Client: The target is an HMA domain-containing protein from Gemmatimonadota.

Target sequence: MGKAGTTILCPMRTTASISGMTCAHCVRAVFTSLAGVEGIHRADVSIGRAVIEHDGTVTPEEIRDAIKVAGYDVKDIKIDGRTLPIVP

Starting minibinder: SPFFAALRLFPKDRRAFQLAILDIIMDHLDFAVDNGAGEEDIEDIIREMRRELSAVAERVPEKDRRSVRRMFRMIIDHARRKAREKLEAKANQ

In silico complex, binder last:
């Protein structure tokens, strides 16, 4: 929920543990799927793991679905709290 | 420019377009680092790629431009991080 009279981005970081990722091509495929999700502004993907930074509008289900489109299952999702508010 | 060639994928398969852009950038940066490019060279390559991708974005239908520019920004930032990691790995050998 944004503040009254202004739009405030609430950066959130979500970490997904991903099963079945064994190669560099898997990393590119997962990154590409995450890059297609509106609201994500950074995705740092490595073998077995993705760290996603978004504007607070991206649900764990959306992240899981995007990674599934790439062909992989999410084992666990951990949501980190807000880092700092961004005032326009 | 290979980025303009990739535009042919956009009307039919947006995911394939995204992957092609990522592959072009990652392969170019990997080749540069493997052949002695340093951090300054990587930044110069990235700057030129940003210019080319900006021109590519102008060719995308207006309704999709914001989304495509966001995607290009994400891809470039990702590729820059990976190139710097590769440079660090080489420096530790």
């Amino acid at each position: 929920m944004g503040k009254a009279g202004t739009t405030i981005l609430c950066p959130m970081r979500t970490t997904a543990s991903i099963s079945g990722m064994t190669c560099a091509h898997c990393v590119r495929a997962v990154f590409t799927s995450l890059a297609g999700v509106e609201g994500i502004h950074r995705a740092d993907v490595s073998i077995g793991r993705a760290v996603i930074e978004h504007d607070g509008t991206v649900t764990p289900e959306e992240i899981r679905d995007a990674i599934k489109v790439a062909g992989y299952d999410v084992k666990d999702i951990k949501i980190d709290g807000r880092t700092l508010p961004i005032v326009p | 420019s290979p980025f303009f060639a990739a535009l042919r994928l956009f009307p039919k398969d947006r995911r394939a377009f995204q992957l092609a852009i990522l592959d072009i950038i990652m392969d170019h940066l990997d080749f540069a680092v493997d052949n002695g490019a340093g951090e300054e060279d990587i930044e110069d390559i990235i700057r030129e790629m940003r210019r080319e991708l900006s021109a590519v974005a102008e060719r995308v239908p207006e309704k999709d431009r914001r989304s495509v520019r966001r995607m290009f920004r994400m891809i470039i930032d990702h590729a820059r991080r990976k190139a710097r990691e590769k440079l660090e790995a080489k420096a530790n050998q």

All structures and outcomes here are computed predictions, not measurements.

For binding to the target, is the binder's Met74Ala variant an upgrade or a downgrade?

Consultant: A large predicted downgrade. Met74, on binder helix 3, rests against the target's Ala35, Ile40, His41 and Arg42. Alanine probably cannot fill that space, and the variant has no reliable placement. The starting design remains the incumbent.

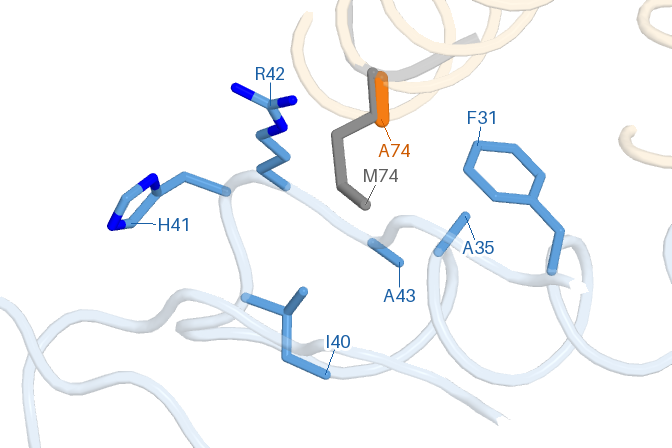
Met74Ala overlaid on the earlier pose near target Ala35, Ile40, His41 and Arg42, with the old side chain gray, the new orange and target residues blue. Here and below, any dashes link polar atoms that lie close in one sampled model; a bond that most other predictions lack is treated as absent in the text.

Client: Does Asp23Arg with Met74Ser improve complementarity at the interface?

Consultant: No, predicted binding worsens sharply, and the pose becomes uncertain. Asp23, on binder helix 1, forms a salt bridge with target Arg28, which arginine could repel, while serine removes most of methionine's bulk. Either edit could be responsible.

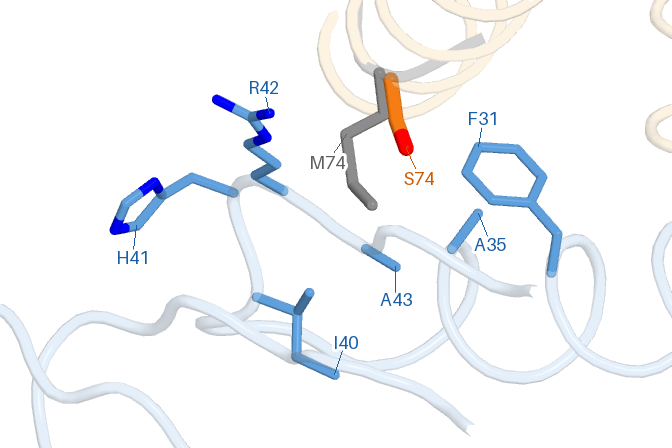
Met74Ser overlaid on the earlier pose, near target Ala35, Ile40, His41 and Arg42.

Client: Does Leu19Lys with Arg81Ala enhance binding?

Consultant: No, modelled binding is essentially unaltered. On helix 1, Leu19 lies against target Arg28, whereas lysine only grazes target Thr32. On helix 3, alanine gives up Arg81's packing against target Arg42 but also removes a like-charge pairing. Binder Met74 gains contact with target Phe31, so losses and gains may cancel.

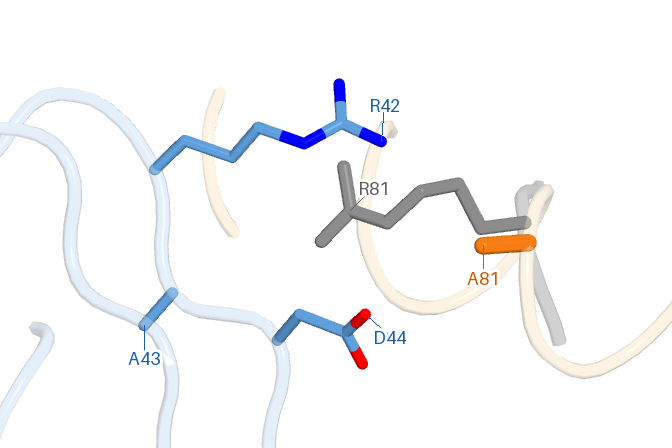
Arg81Ala beside target Arg42, Ala43 and Asp44.

Client: Arg81Gln: keep or toss, binding-wise?

Consultant: Either, as predicted binding is about the same; the incumbent stays. Glutamine just brushes target Arg42, and binder Lys82 picks up a salt bridge with target Asp44. Arginine seems dispensable in this design.

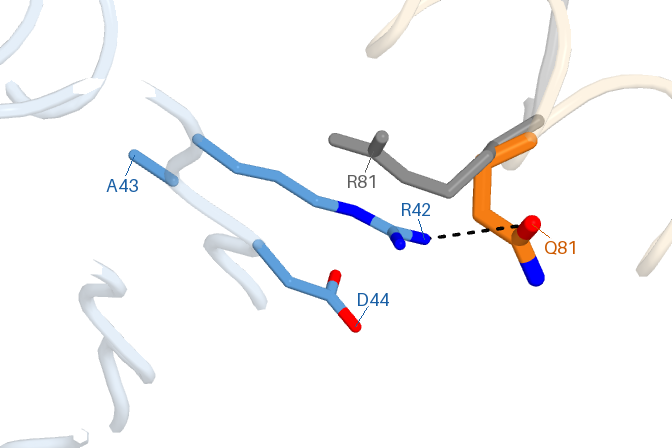
Arg81Gln beside target Arg42, Ala43 and Asp44.

Client: Would His28Gln with Met74Leu help or hurt the interaction?

Consultant: Neither, really, in the prediction. Binder position 28, on helix 1, makes no lasting target contact with either side chain. Leu74 holds on to the target's Ala35 and His41 while losing Ile40 and Arg42, which suggests that another sizeable hydrophobic residue can serve where alanine cannot.

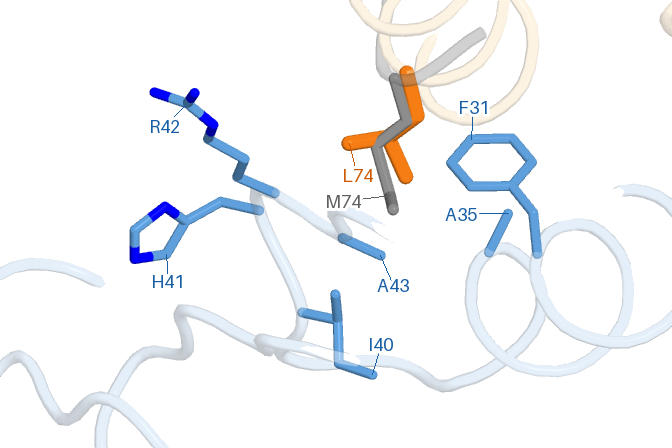
Met74Leu with target Ala35, Ile40, His41 and Arg42.

Client: Is Ile75Gln an upgrade or a downgrade for binding?

Consultant: Neither; a predicted sideways move. Ile75, on helix 3, leans on target Phe31, and glutamine does likewise, while binder Lys82 gains a salt bridge to target Asp44. A neutral polar side chain appears acceptable here.

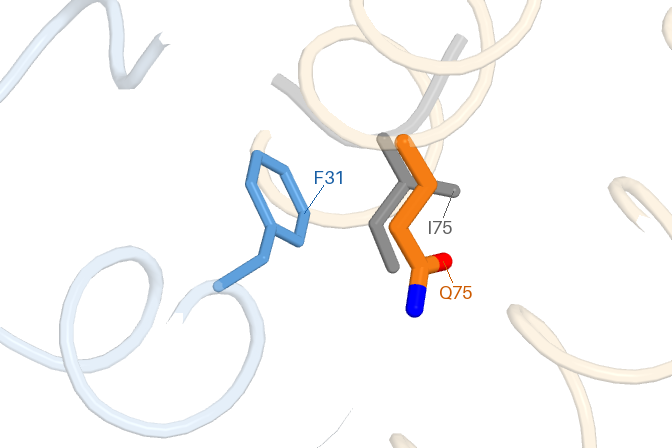
Ile75Gln next to target Phe31.

Client: Does Ile75Glu improve the fit to the target?

Consultant: No, computed binding worsens. Isoleucine's contact with target Phe31 gives way to a complex with no dependable pose. Since the similarly sized glutamine is tolerated, the likely problem is a negative charge against the aromatic ring.

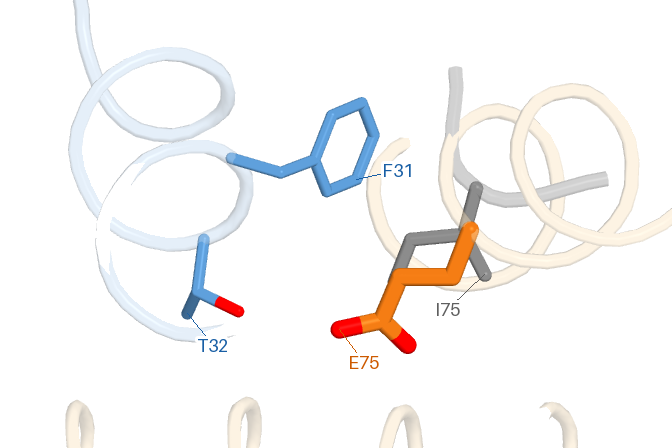
Ile75Glu with target Phe31 and Thr32.

Client: Does Met71Gln enhance binding to the target?

Consultant: Yes, it greatly enhances predicted binding. Met71, on helix 3, has no consistent contact with the target, but glutamine settles against target Ala35 and Gly36. Its amide may suit the backbone exposed around these small residues, although no hydrogen bond is evident. This variant becomes the incumbent.

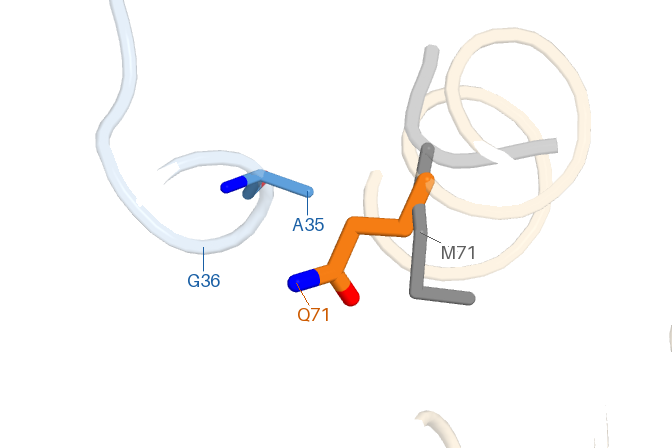
Met71Gln beside target Ala35 and Gly36.

Client: Leu19Pro: keep or toss?

Consultant: Toss; binding is expected to be far worse. In the incumbent, Leu19 touches target Arg28 and Thr32, and with proline no convincing pose emerges. Proline lacks a backbone amide hydrogen and probably distorts helix 1.

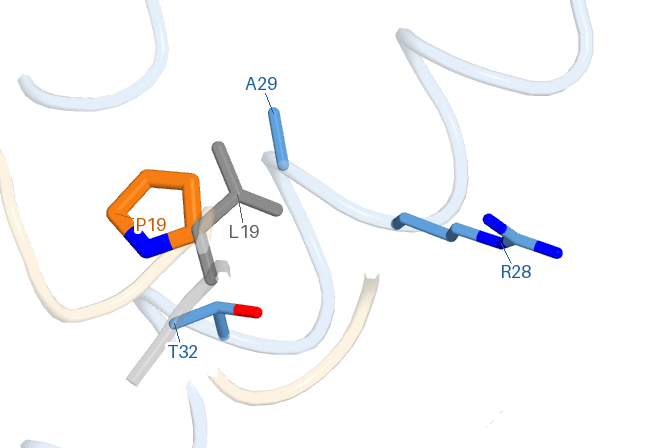
Leu19Pro near target Arg28, Ala29 and Thr32.

Client: Would Arg70Lys help or hurt?

Consultant: Neither, as modelled. Arg70, on helix 3, hydrogen-bonds to the backbone of target Ala35 and lies against target Glu38, forming a salt bridge. Lysine gives up Glu38 but bonds to the target backbone at Ala35, Val37 and Ile40, apparently a fair exchange. Arginine stays.

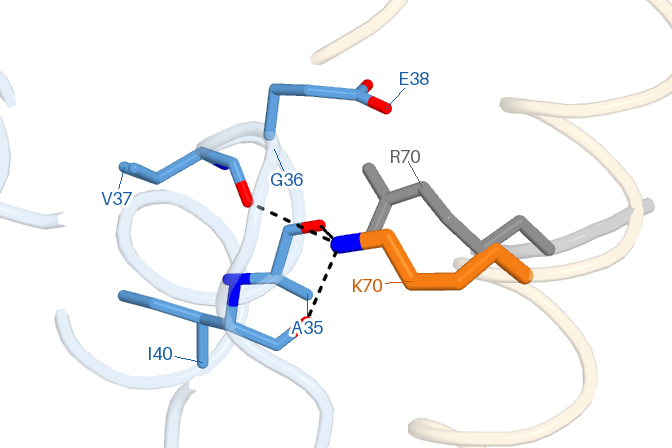
Arg70Lys with target Ala35, Val37, Glu38 and Ile40.

Client: Is Gln71Phe with Met74Leu an upgrade or a downgrade?

Consultant: A predicted downgrade. Phe71 retains target Ala35 but trades Gly36 for Thr32, and Leu74 again loses target Ile40 and Arg42. Binder Ile75 gains target Phe31, while binder Arg15 leaves target Val69 and binder Arg70 loses its bridge to target Glu38. Leucine's earlier tolerance casts suspicion on phenylalanine, but this variant does not separate them.

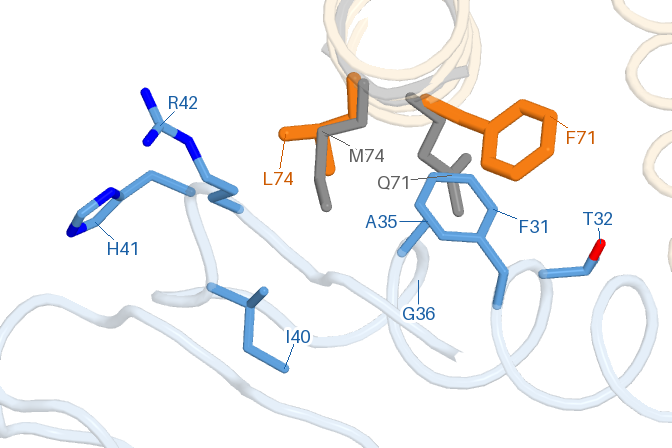
Met74Leu and Gln71Phe with target Thr32, Ala35, Gly36 and His41.

Client: Does Arg70Gln improve complementarity?

Consultant: No, modelled binding worsens greatly. Glutamine only skims target Ile40, losing arginine's bond to the target Ala35 backbone and its salt bridge with target Glu38. Given that lysine is tolerated, this incumbent seems to depend on a long, positive side chain here.

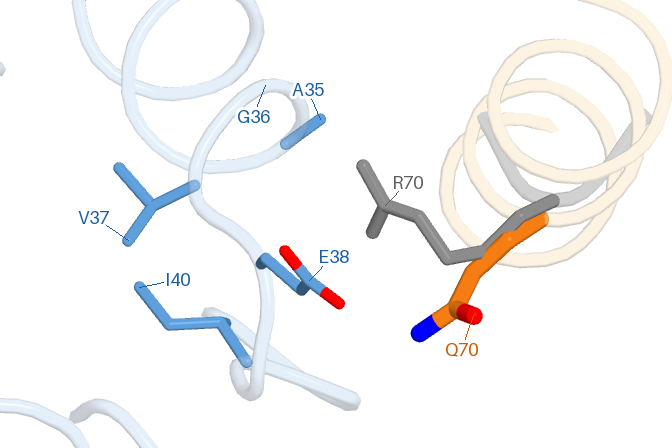
Arg70Gln with target Ala35, Glu38 and Ile40.

Client: Does the Arg15Phe variant enhance binding?

Consultant: Yes, by a large predicted margin. Arg15, on helix 1, hydrogen-bonds to target Ser33 and touches target Val69. Phenylalanine spreads across the target's Ala29, Thr32, Ser33, Val69 and Ala70, a patch of small, uncharged residues that plausibly suits a flat ring. Binder Arg81 loses a salt bridge to target Asp44, yet Phe15 joins Gln71 in the incumbent.

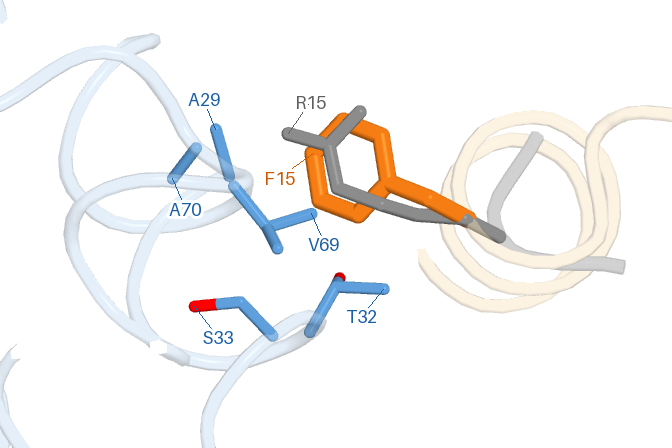
Arg15Phe with target Ala29, Thr32, Ser33, Val69 and Ala70.

Client: Phe15Leu with Asp23Ser: keep or toss?

Consultant: Toss; predicted binding worsens. Leu15 retains the target's Thr32, Ser33 and Val69 but misses Ala29 and Ala70, and Ser23 reduces the salt bridge with target Arg28 to a glancing touch. Both losses may matter, despite a new contact between binder Leu22 and target Phe31.

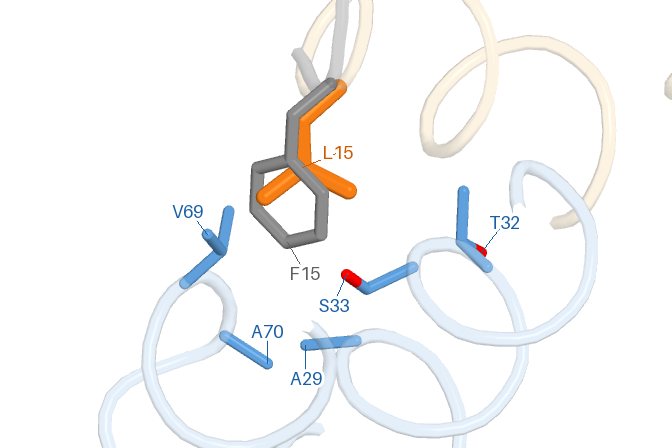
Phe15Leu with target Ala29, Thr32, Ser33, Val69 and Ala70.

Client: Would Gln18Asn with His78Phe help or hurt?

Consultant: Help, the prediction says, and both edits enter the incumbent. Position 18, on helix 1, hardly reaches target Thr32 before or after. On helix 3, Phe78 keeps histidine's contact with target Phe31 and adds target Val45. Binder Asp30 gains a salt bridge to target Arg28, and binder Arg81 engages target Asp44 and the Ala43 backbone. Meanwhile, binder Phe15 loses target Val69 and Ala70, and binder Gln71 loses target Ala35. The more hydrophobic ring is a plausible cause, but neither edit is isolated.

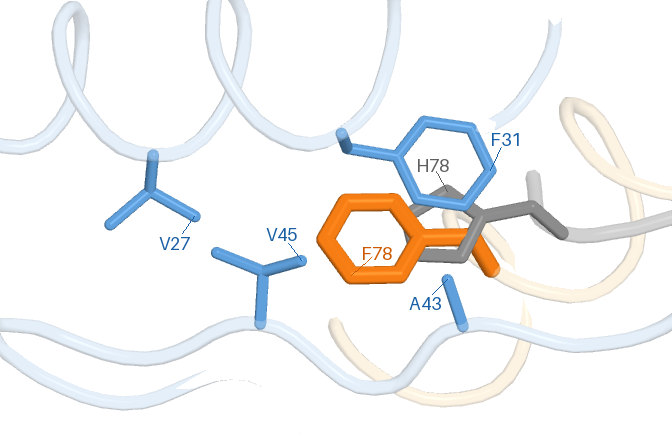
His78Phe with target Val27, Phe31, Ala43 and Val45.

Client: Is Leu19Asp with Arg81Leu an upgrade or a downgrade?

Consultant: A downgrade in computed binding. Asp19 loses leucine's packing against target Arg28 and scarcely meets target Thr32. Leu81 touches target Asp44 but cannot make arginine's salt bridge or backbone bond. Binder Asp27 also loses its bridge to target Arg28, and binder Phe78 shifts from target Val45 to Val27.

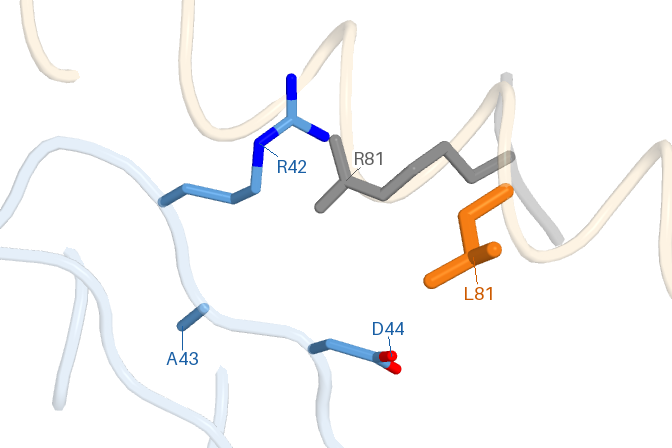
Arg81Leu beside target Arg42, Ala43 and Asp44.

Client: Does Arg70Gln improve complementarity in the present incumbent?

Consultant: No, predicted binding is roughly unchanged, so arginine stays. Glutamine forfeits the bonds to the target's Ala35 and Ile40 backbone and the bridge to its Glu38, merely brushing Ile40 and His41. The contacts do not explain why this edit is so costly in the earlier design and harmless here. Perhaps the intervening edits make the interface less reliant on this position.

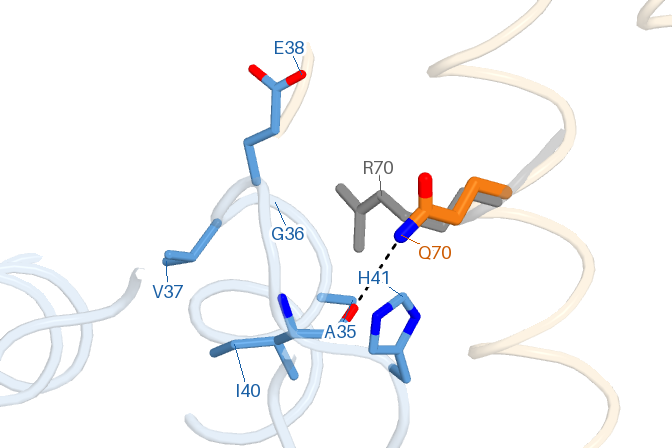
Arg70Gln with target Ala35, Glu38, Ile40 and His41.

Client: Does Leu19Asp alone enhance binding?

Consultant: No, it reduces expected binding even with binder Arg81 intact. Leucine's packing against target Arg28 and Thr32 shrinks to a faint touch on Thr32. Again, binder Asp27 loses its bridge and binder Phe78 shifts, and binder Phe15 also leaves target Ala29. Aspartate may be too short and polar, whereas lysine, tolerated in an earlier pair, has a long stem and favors helices.

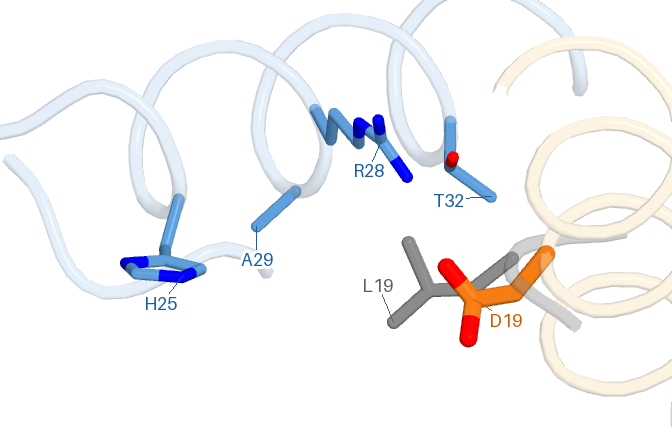
Leu19Asp near target His25, Arg28, Ala29 and Thr32.

Client: Asp23Asn: keep or toss, binding-wise?

Consultant: Either. Modelled binding is about the same, and the incumbent stands. The salt bridge to target Arg28 becomes a hydrogen bond, which may suffice because the incumbent's Asp27 and Asp30 also pair with that arginine.

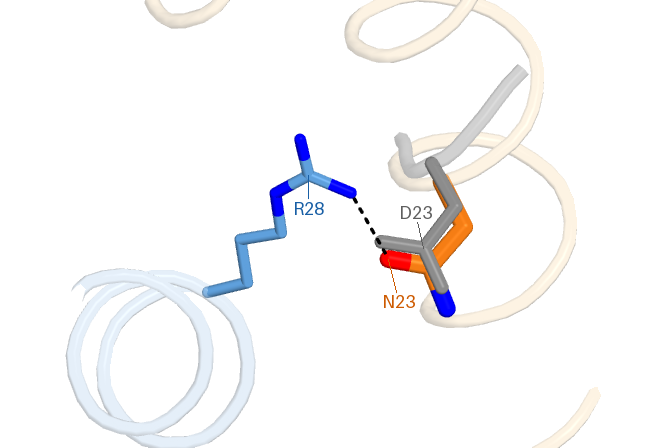
Asp23Asn beside target Arg28.

Client: Which design ranks best overall?

Consultant: The one carrying Arg15Phe, Gln18Asn, Met71Gln and His78Phe. It is predicted to bind far better than the start, with a confidently modelled interface.

Final sequence: SPFFAALRLFPKDRFAFNLAILDIIMDHLDFAVDNGAGEEDIEDIIREMRRELSAVAERVPEKDRRSVRRQFRMIIDFARRKAREKLEAKANQ

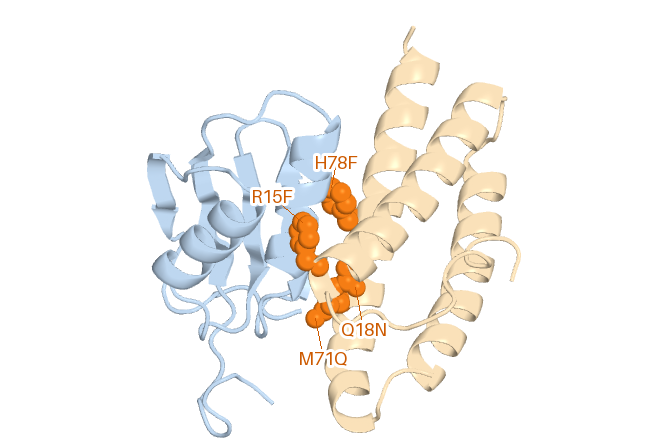
The whole final complex, with the target pale blue, the binder pale orange and side chains that differ from the start as orange spheres.

Client: What does this target want from a binder?

Consultant: On binder helix 1, the predictions favor phenylalanine at 15 over the target's Ala29, Thr32 and Ser33, and leucine at 19 against its Arg28 and Thr32. Binder aspartates at 23, 27 and 30 surround that arginine, with asparagine acceptable at 23.

On helix 3, they favor glutamine at 71 and a sizeable hydrophobic residue at 74, against target Ala35 and His41. Phenylalanine at 78, favored together with Asn18, meets target Phe31 and Val45. Arginine or lysine at 70 is the safer choice for the target's Val37 to Ile40 loop, though its importance depends on the rest of the design.

They disfavor proline or aspartate at binder position 19, alanine at 74 and glutamate at 75. Arginine or serine at 23, leucine at 15, phenylalanine at 71 and serine at 74 also deserve caution, although that evidence comes only from paired edits.